Designing a nanobody against adenosylcobinamide kinase

A helical surface crowded with charges poses a chemical problem: a binder must pay for stripping water from each polar group it covers, while also fitting the nonpolar patches between them. The target here was such a surface, on adenosylcobinamide kinase from Peribacillus deserti. All structures and binding outcomes below are computed predictions, with no measured affinities behind them.

Target sequence: MDLQLIIGGAYSGKRKYVRDRYLNYHLISAYNHDSIDEALSINKPVVVLEGFEQWIQEELSRKGSKEIRDLFAGYLHELLKMEREENIQVYLLMLEIGRGIVPVEERDRKWRDITGWVQQDAQNLCESVYYSWHGLVKKMK

Starting nanobody: EVQLVESGGGLVQAGGSLRLSCVASGITLDNSANAWYRQPPGNERDWVATILRSTTTYADSVKGRFTVSRDNAKNTLYLQMNSLEPEDTATYYCWDHNRNIWGQGTLVTVSS

This is the structural model for those sequences.
């Protein structure tokens, strides 16, 4: 059991991957206005977190980039610890942030940079990383 | 009601130490990220340190000199400040992520 990371575009099938493998799982979703803090108190065998880019966006107005990165690195570390200590399987579903022209607005650049850094930190921490597209999931490491 | 109350600020000579406390009431700190911020005179509020369960992180300017900790039994957040410098002069605030609430602040003045 290790922290599982699934990266992919919107509607690429990330949640379907978990749904097909588990009869029951607990979803914590920024898209449902759930707080990421809820993840650290869940007593369920399978927990799924999604919407990291939205949780990051919510911090932009109050925090600097390093502070936000460190906060989310802390969440990732505590989720891994919880998984190992409490026998809980955790899935992280992360939106692949698009490539292309560097955003002109400082806020959008800050958001893109921090989201990329958090995804890189998650990839380095996780033993298993998957990429999802068109409903198909490929193990990347 | 829900509140955070800081204490322990004061005047200290450069090189000295202080320990700040933040007592929470109406909420439990255990389930949240908690942080210390400081506002130097005439400047914006700056992040100092964050604690999330066992994970602690620090601004570069205080790393190695300051230690954040939390006593869940006392529902209290602490900031141990060592090797204080005049640049550390500020009003220090504690903050709770889950409720997004701030304390009233405690003033630390570091004299040269």
């Amino acid at each position: 059991m290790d922290l599982q990371l699934i990266i992919g575009g919107a509607y690429s099938g990330k949640r379907k991957y978990v749904r097909d493998r588990y009869l029951n799982y607990h979803l914590i979703s920024a898209y449902n206005h759930d707080s990421i803090d809820e993840a650290l108190s869940i007593n369920k065998p399978v927990v799924v977190l999604e919407g990291f880019e939205q949780w990051i966006q919510e911090e932009l107005s109050r925090k600097g980039s390093k502070e936000i990165r460190d906060l989310f690195a802390g969440y990732l570390h505590e989720l891994l610890k919880m998984e190992r200590e409490e026998n809980i399987q955790v899935y992280l579903l992360m939106l692949e942030i698009g490539r292309g022209i560097v955003p002109v607005e400082e806020r959008d650049r800050k958001w893109r940079d921090i989201t990329g850094w958090v995804q890189q930190d998650a990839q380095n921490l996780c033993e298993s990383v998957y990429y999802s597209w068109h409903g198909l999931v490929k193990k990347m490491k | 009601e829900v509140q955070l109350v800081e204490s322990g600020g004061g005047l200290v000579q450069a090189g000295g130490s202080l320990r700040l406390s933040c007592v929470a009431s109406g909420i439990t700190l255990d389930n949240s990220a908690n942080a210390w911020y400081r506002q130097p005179p005439g400047n914006e509020r700056d992040w100092v340190a964050t604690i999330l369960r066992s994970t602690t992180t620090y601004a570069d300017s205080v790393k190695g000199r300051f230690t954040v900790s939390r006593d869940n039994a006392k529902n209290t957040l602490y900031l141990q400040m060592n090797s204080l410098e005049p640049e550390d002069t500020a009003t220090y605030y504690c903050w709770d992520h889950n409720r997004n609430i701030w304390g009233q602040g405690t003033l630390v003045t570091v004299s040269s």

Numbering runs sequentially along each chain rather than by an antibody scheme. At the start, the binder's CDR2 loop lay against target Leu40, Asp70, Gly74, Tyr75, Glu78 and Lys81. Its CDR3 reached target Asp37, Glu59 and Lys63, while framework residues Tyr37 and Trp47 met target Glu67. Each mutant carried substitutions in the binder and was compared with the parent, the best design up to that point.

1. R53P/T57K/N100K ranked far worse than the starting design. No reliable binding arrangement was found. Binder Arg53 had packed against target Leu40 and Glu78 and hydrogen bonded to the Leu40 backbone, a bond proline cannot donate. Lys100 also put a positive charge where asparagine had grazed target Arg62. Either could have mattered, as could Lys57.

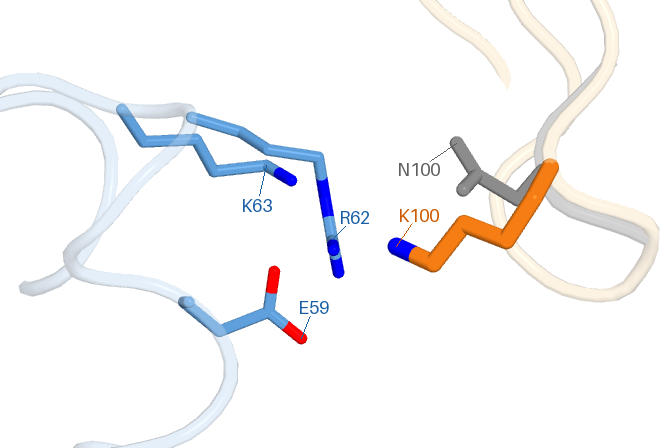
N100K, laid onto the parent's pose near target Glu59, Arg62 and Lys63, with the old side chain gray, the new one orange and target residues blue. Dashes in these pictures mark polar contacts in a single prediction; some don't hold up in repeat predictions, and the text doesn't count them.

2. With A33V/S54T, predicted affinity fell. Binder Val33 rested on target Tyr75, which alanine had only brushed, and Thr54 kept serine's hydrogen bonds to target Glu78 and Lys81. Binder Arg53 even gained a salt bridge to Glu78. These contacts did not explain the decline.

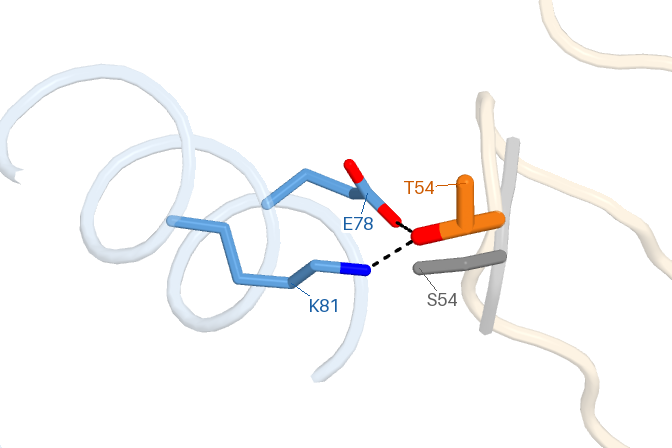
S54T beside target Glu78 and Lys81.

3. T57V/N98A was a better predicted binder and became the parent. Valine, similar in shape to threonine but without the hydroxyl, stayed against target Asp70. Binder Asn98 had scarcely reached target Asp37, whereas Ala98 packed against it and made a backbone hydrogen bond, perhaps because the smaller residue let the loop approach. Salt bridges also appeared from binder Arg53 to target Glu86 and from binder Asp60 to target Lys66.

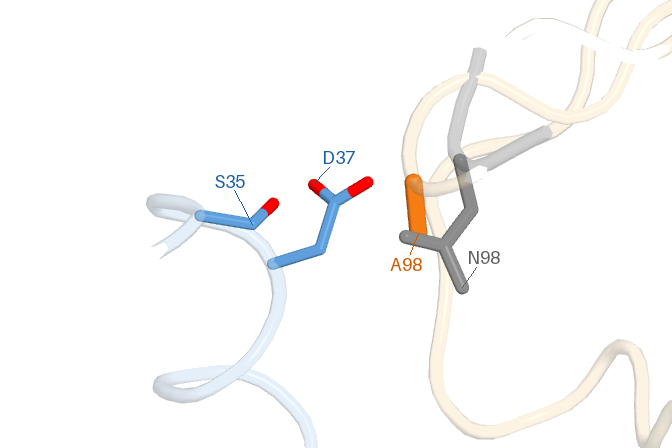
N98A beside target Ser35 and Asp37.

4. N31R/A98I left computed binding about level, and the parent stayed. Binder Arg31 reached target Ser41 and formed a salt bridge with Glu86, where asparagine had made only glancing contacts. However, Ile98 lacked alanine's backbone bond to target Asp37, and binder Tyr37 lost target Glu67. Gains and losses may have cancelled.

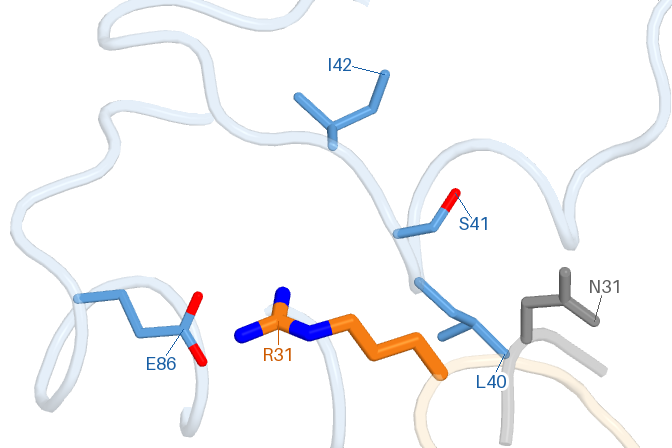
N31R among target Leu40, Ser41, Ile42 and Glu86.

5. For S32K/L52F/T55M, computed binding went down sharply. The mutant had no dependable placement. In the parent, binder Leu52 sat against target Leu40, Gly74 and Tyr75, while Ser32 and Thr55 hydrogen bonded to target Asp37 and Glu78, respectively. Enlarging all three side chains may have crowded the interface.

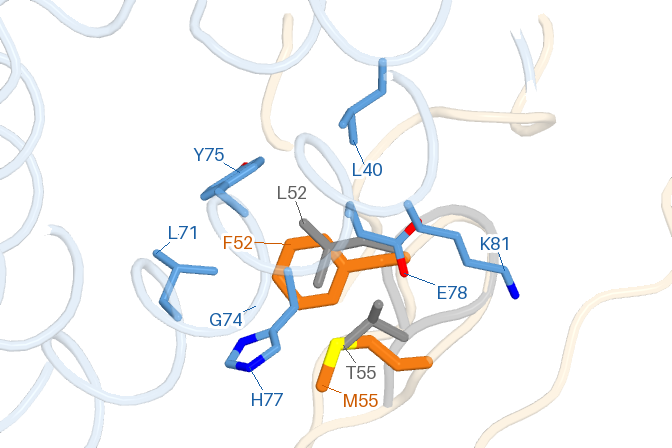
L52F/T55M with target Leu40, Gly74, Tyr75 and Glu78.

6. T55Y/V57K ranked far worse. Binder Tyr55 traded threonine's side-chain bond to target Glu78 for packing on Ala73, Gly74 and His77. Lys57 still lay on target Asp70 but came close to Lys66, so repulsion was a plausible cost. Binder Arg53 also lost its bridge to target Glu86.

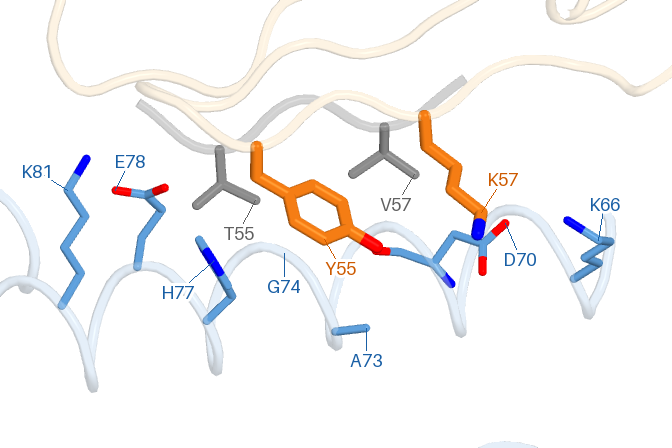
T55Y/V57K with target Lys66, Asp70, Gly74, His77 and Glu78.

7. Predicted affinity hardly moved with S32N/S54F/V57F, which was not kept. Binder Asn32 lost serine's bond to target Asp37. Phe54 exchanged a side-chain bond to target Glu78 for packing against Glu78, Lys81 and Met82, and Phe57 reached target Leu71 as well as Asp70. The added nonpolar contact may have offset the missing polar bonds, including the bridge from binder Asp60 to target Lys66.

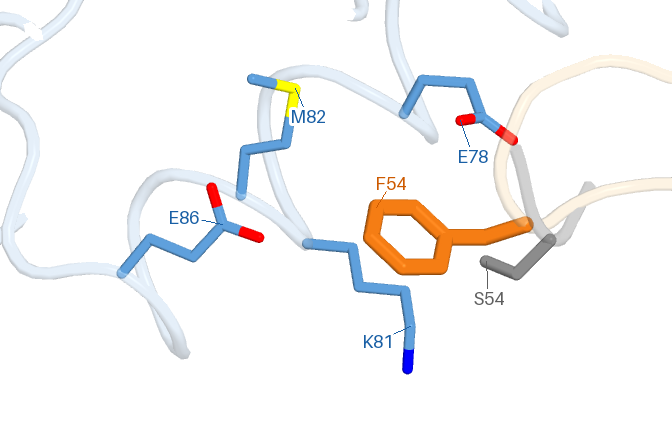
S54F beside target Glu78, Lys81, Met82 and Glu86.

8. V57K/W95Y was a much poorer predicted binder. Its position on the target was uncertain. Binder Trp95 had lain against target Arg62 and Lys63, and tyrosine offered less ring surface. Lys57 had now appeared in three steep declines, always with other substitutions, suggesting that nearby target Asp70 did not make a positive charge welcome.

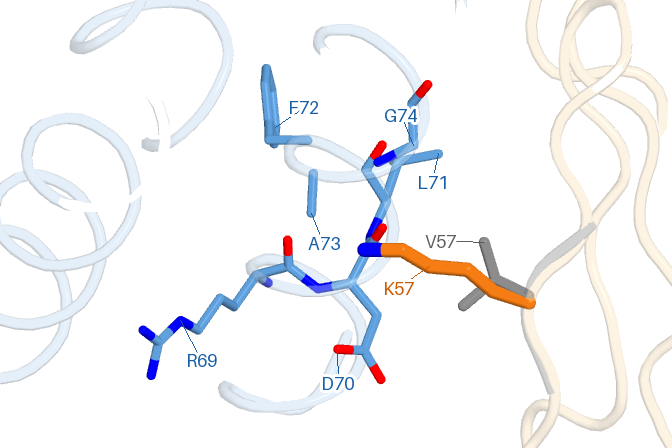
V57K, laid onto the parent's pose near target Arg69, Asp70 and Leu71.

9. S32Y/A33G/T50L brought a large fall in predicted affinity. Binder Tyr32 packed on target Asp37 in place of serine's hydrogen bond, Gly33 bonded to Asp37 through its backbone, and Leu50 settled onto target Leu71, which threonine had only skimmed. Meanwhile binder Tyr37 left target Glu67 for Lys63, and Arg53 lost its packing on target Leu40. The extra bulk may have disturbed the wider fit.

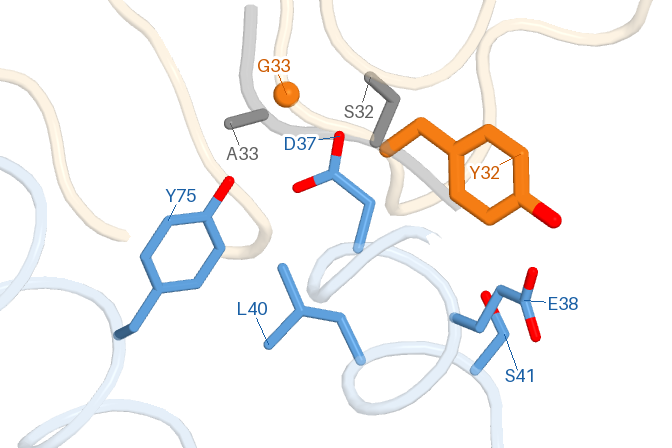
S32Y/A33G near target Asp37, Leu40 and Tyr75.

10. N31S/L52K/R53Q ranked far below the parent. No convincing complex emerged. Lys52 brought a charge to the nonpolar patch that leucine had covered, and Gln53 could not reproduce arginine's salt bridges to target Glu78 and Glu86. Both seemed likelier causes than replacing binder Asn31, which had little contact.

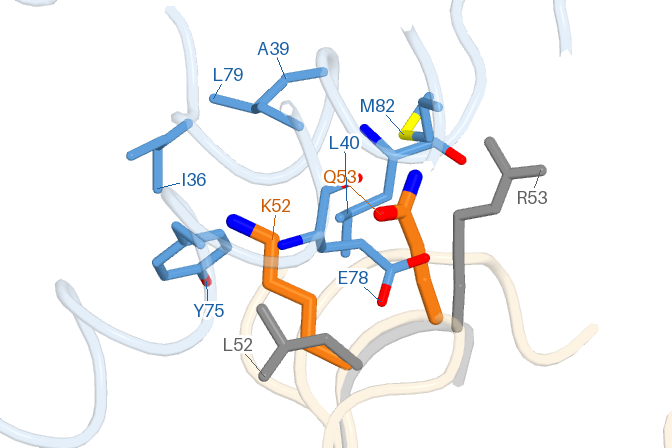
L52K/R53Q, laid onto the parent's pose near target Leu40, Tyr75, Glu78 and Met82.

11. Computed binding dropped steeply with R53N/S54R/H97F. Again the placement was unreliable. Binder His97 had hydrogen bonded to target Asp37, Glu59 and Tyr75, which a phenylalanine ring cannot do. Position 53 lost its charge as well, and putting arginine in place of Ser54, a partner of target Glu78, did not rescue the mutant.

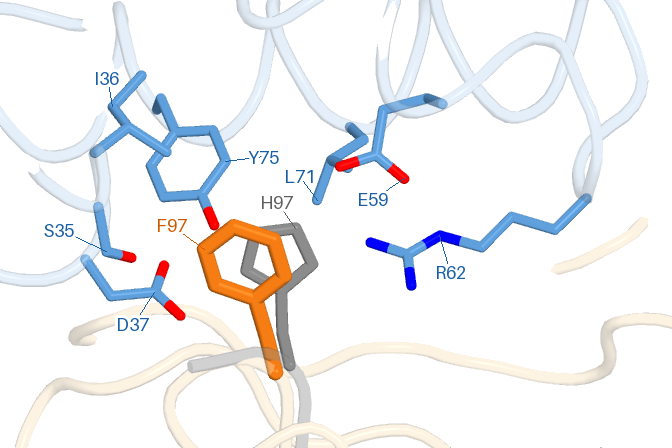
H97F, laid onto the parent's pose near target Asp37, Glu59 and Tyr75.

12. With S32G/L52I, predicted affinity rose, and this mutant became the parent. Binder Ile52 kept leucine's contacts with target Gly74 and Tyr75 but exchanged Leu40 for Leu71. Branching nearer the backbone may have suited this spot, since glycine leaves a shallow hollow on a helix. Gly32 gave up serine's bond to target Asp37, while binder Asn31 gained one to the backbone of target Leu40. Neither substitution was tested alone.

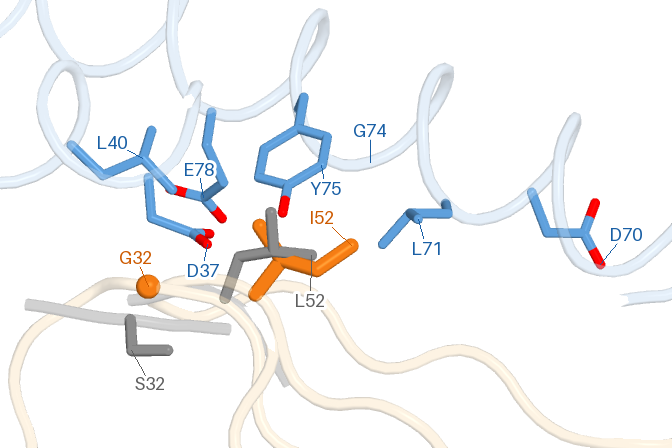
L52I/S32G with target Asp37, Leu40, Leu71, Gly74 and Tyr75.

13. A33V/S54T/T55Y ranked better and was carried forward as the parent. Binder Val33 packed on target Asp37 and Tyr75, replacing alanine's backbone bond to Asp37, and Thr54 preserved the bonds to target Glu78 and Lys81. Tyr55 gave up threonine's hydrogen bonds to lie across target Gly74, His77 and Glu78. All three substitutions had appeared in poorer mutants (2 and 6), so their value probably depended on the accompanying residues.

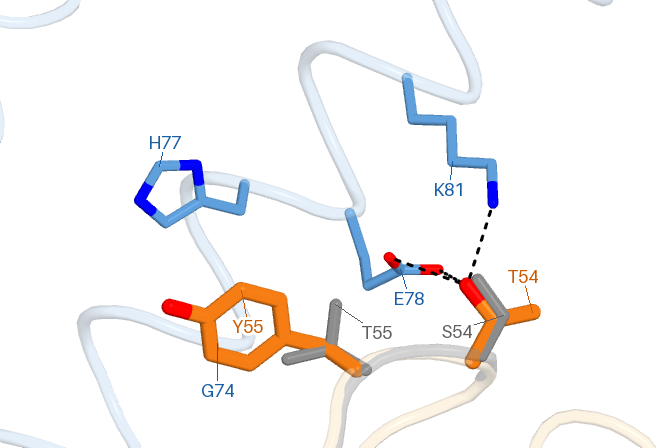
T55Y/S54T beside target Gly74, His77, Glu78 and Lys81.

14. I52L/T54F made a far poorer predicted binder. Leu52 returned to target Leu40 and let go of Leu71. Phe54 packed on target Glu78 and Lys81 but lacked threonine's side-chain bonds, and binder Arg53 lost its bridge to Glu78. Since Leu52 and Phe54 had coexisted without a net penalty in mutant 7, the cost likely reflected the fit of the whole loop.

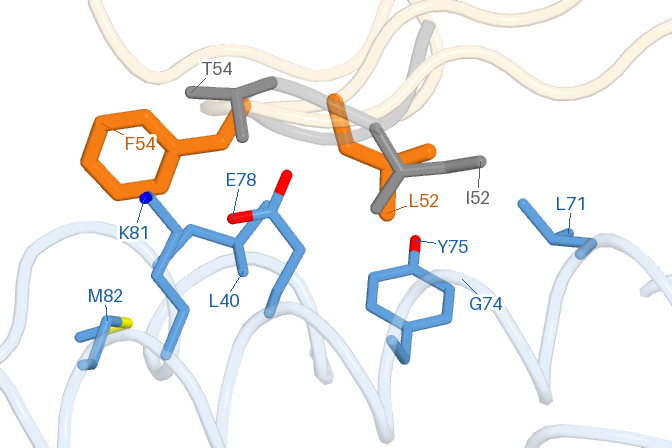
I52L/T54F with target Leu40, Leu71, Tyr75, Glu78 and Lys81.

15. Computed binding went down for I52M/Y58V. Binder Met52 kept isoleucine's partners and added target Leu40 and Glu78, while Val58 lost tyrosine's faint contact with target Lys66 and Asp70. Binder Arg53 lost its bridge to Glu78, and Thr54 its bond to target Lys81. Broader packing may have come at the expense of neighboring polar contacts.

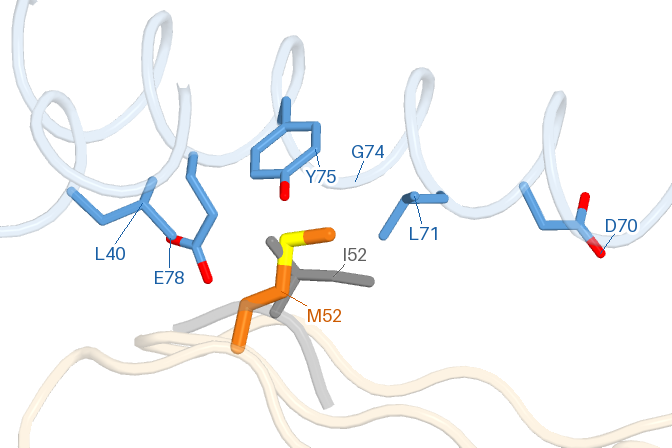
I52M among target Leu40, Leu71, Gly74, Tyr75 and Glu78.

16. Predicted affinity fell heavily with I52T/R53K. No trustworthy pose remained. Thr52 introduced a hydroxyl where isoleucine had covered target Leu71, Gly74 and Tyr75. Lys53 kept the charge but lacked arginine's broad guanidinium group, which had bridged to target Glu78 and Glu86. Either conservative-looking change could have been responsible.

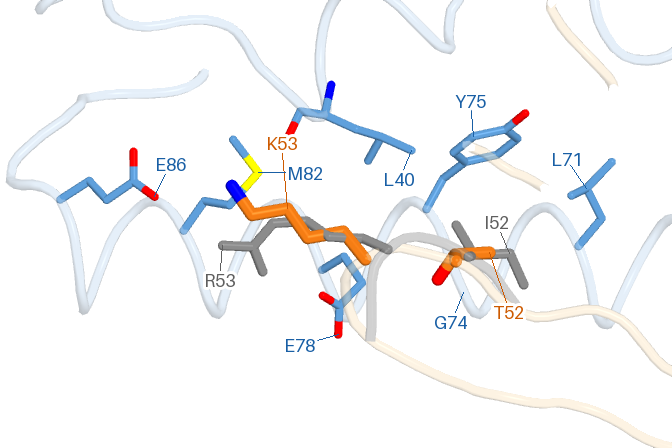
R53K/I52T, laid onto the parent's pose near target Leu71, Tyr75, Glu78 and Glu86.

17. V33K/A98N ranked much worse. Where valine had simply packed, binder Lys33 added a salt bridge to target Asp37 and hydrogen bonded to Tyr75. Yet Asn98 lost alanine's hold on Asp37 and the binder shifted, separating its Tyr37 from target Glu67 and its Ile52 from target Leu71. The new ion pair apparently could not repay those losses.

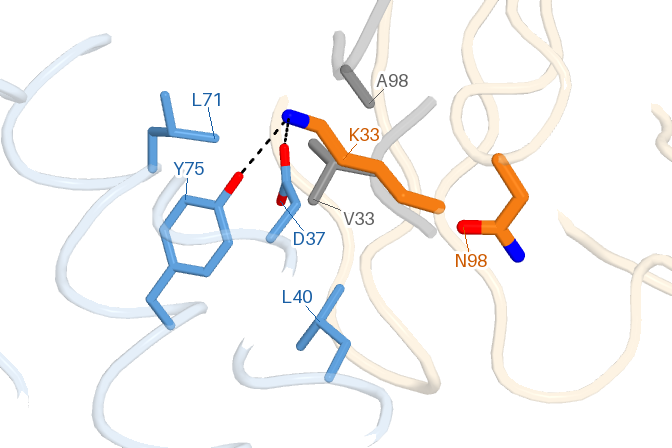
V33K/A98N near target Asp37, Leu40, Leu71 and Tyr75.

18. N31D/Y55R/W95S sent computed binding far down. The binder had no well-defined position. Two aromatic contacts had been removed together, binder Tyr55 on the target helix around Gly74 and Trp95 on target Lys63, and their loss may have undermined the fit. Binder Asn31 had been only marginally involved.

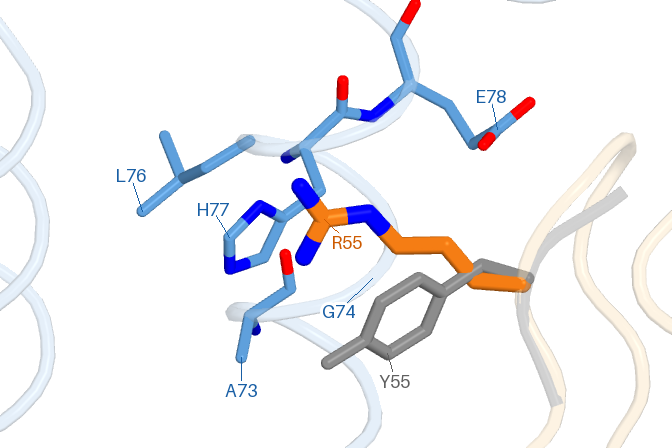
Y55R, laid onto the parent's pose near target Gly74, His77 and Glu78.

The best design was mutant 13, which carried S32G/A33V/L52I/S54T/T55Y/T57V/N98A. It ranked far better than the start, and its interface was predicted with confidence.

Final nanobody: EVQLVESGGGLVQAGGSLRLSCVASGITLDNGVNAWYRQPPGNERDWVATIIRTYTVYADSVKGRFTVSRDNAKNTLYLQMNSLEPEDTATYYCWDHARNIWGQGTLVTVSS

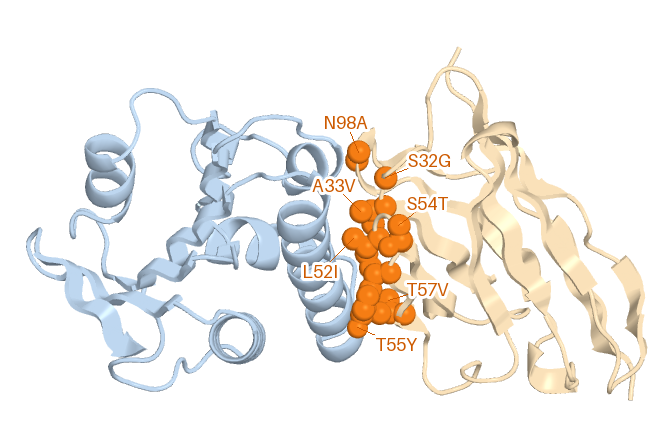
The final complex, with the target pale blue, the binder pale orange and side chains that differ from the start as orange spheres.

The predictions favored a CDR2 fitted closely to the target helix running from Asp70 to Met82. On the binder, this meant isoleucine at 52 over target Leu71, Gly74 and Tyr75, tyrosine at 55 along the helix, and an uncharged residue such as valine at 57. Beside this packing, Arg53 paired with target Glu78 and Glu86, and a small hydroxyl side chain at 54 bonded to target Glu78 and Lys81.

Around target Asp37, the preferred set was binder His97 for hydrogen bonding, with compact Val33 and Ala98 and a neighboring Gly32. Binder Tyr37 and Trp47 on target Glu67, Trp95 on target Lys63, Asp60 on target Lys66 and Asn100 on target Arg62 completed the interface.

Because substitutions always came in groups, the warnings are inferences. The predictions disfavored lysine at binder position 57, polar or charged residues at 52, and replacement of Arg53, Trp95 or His97. They also argued against adding bulk or a salt bridge where doing so displaced the contacts already in place.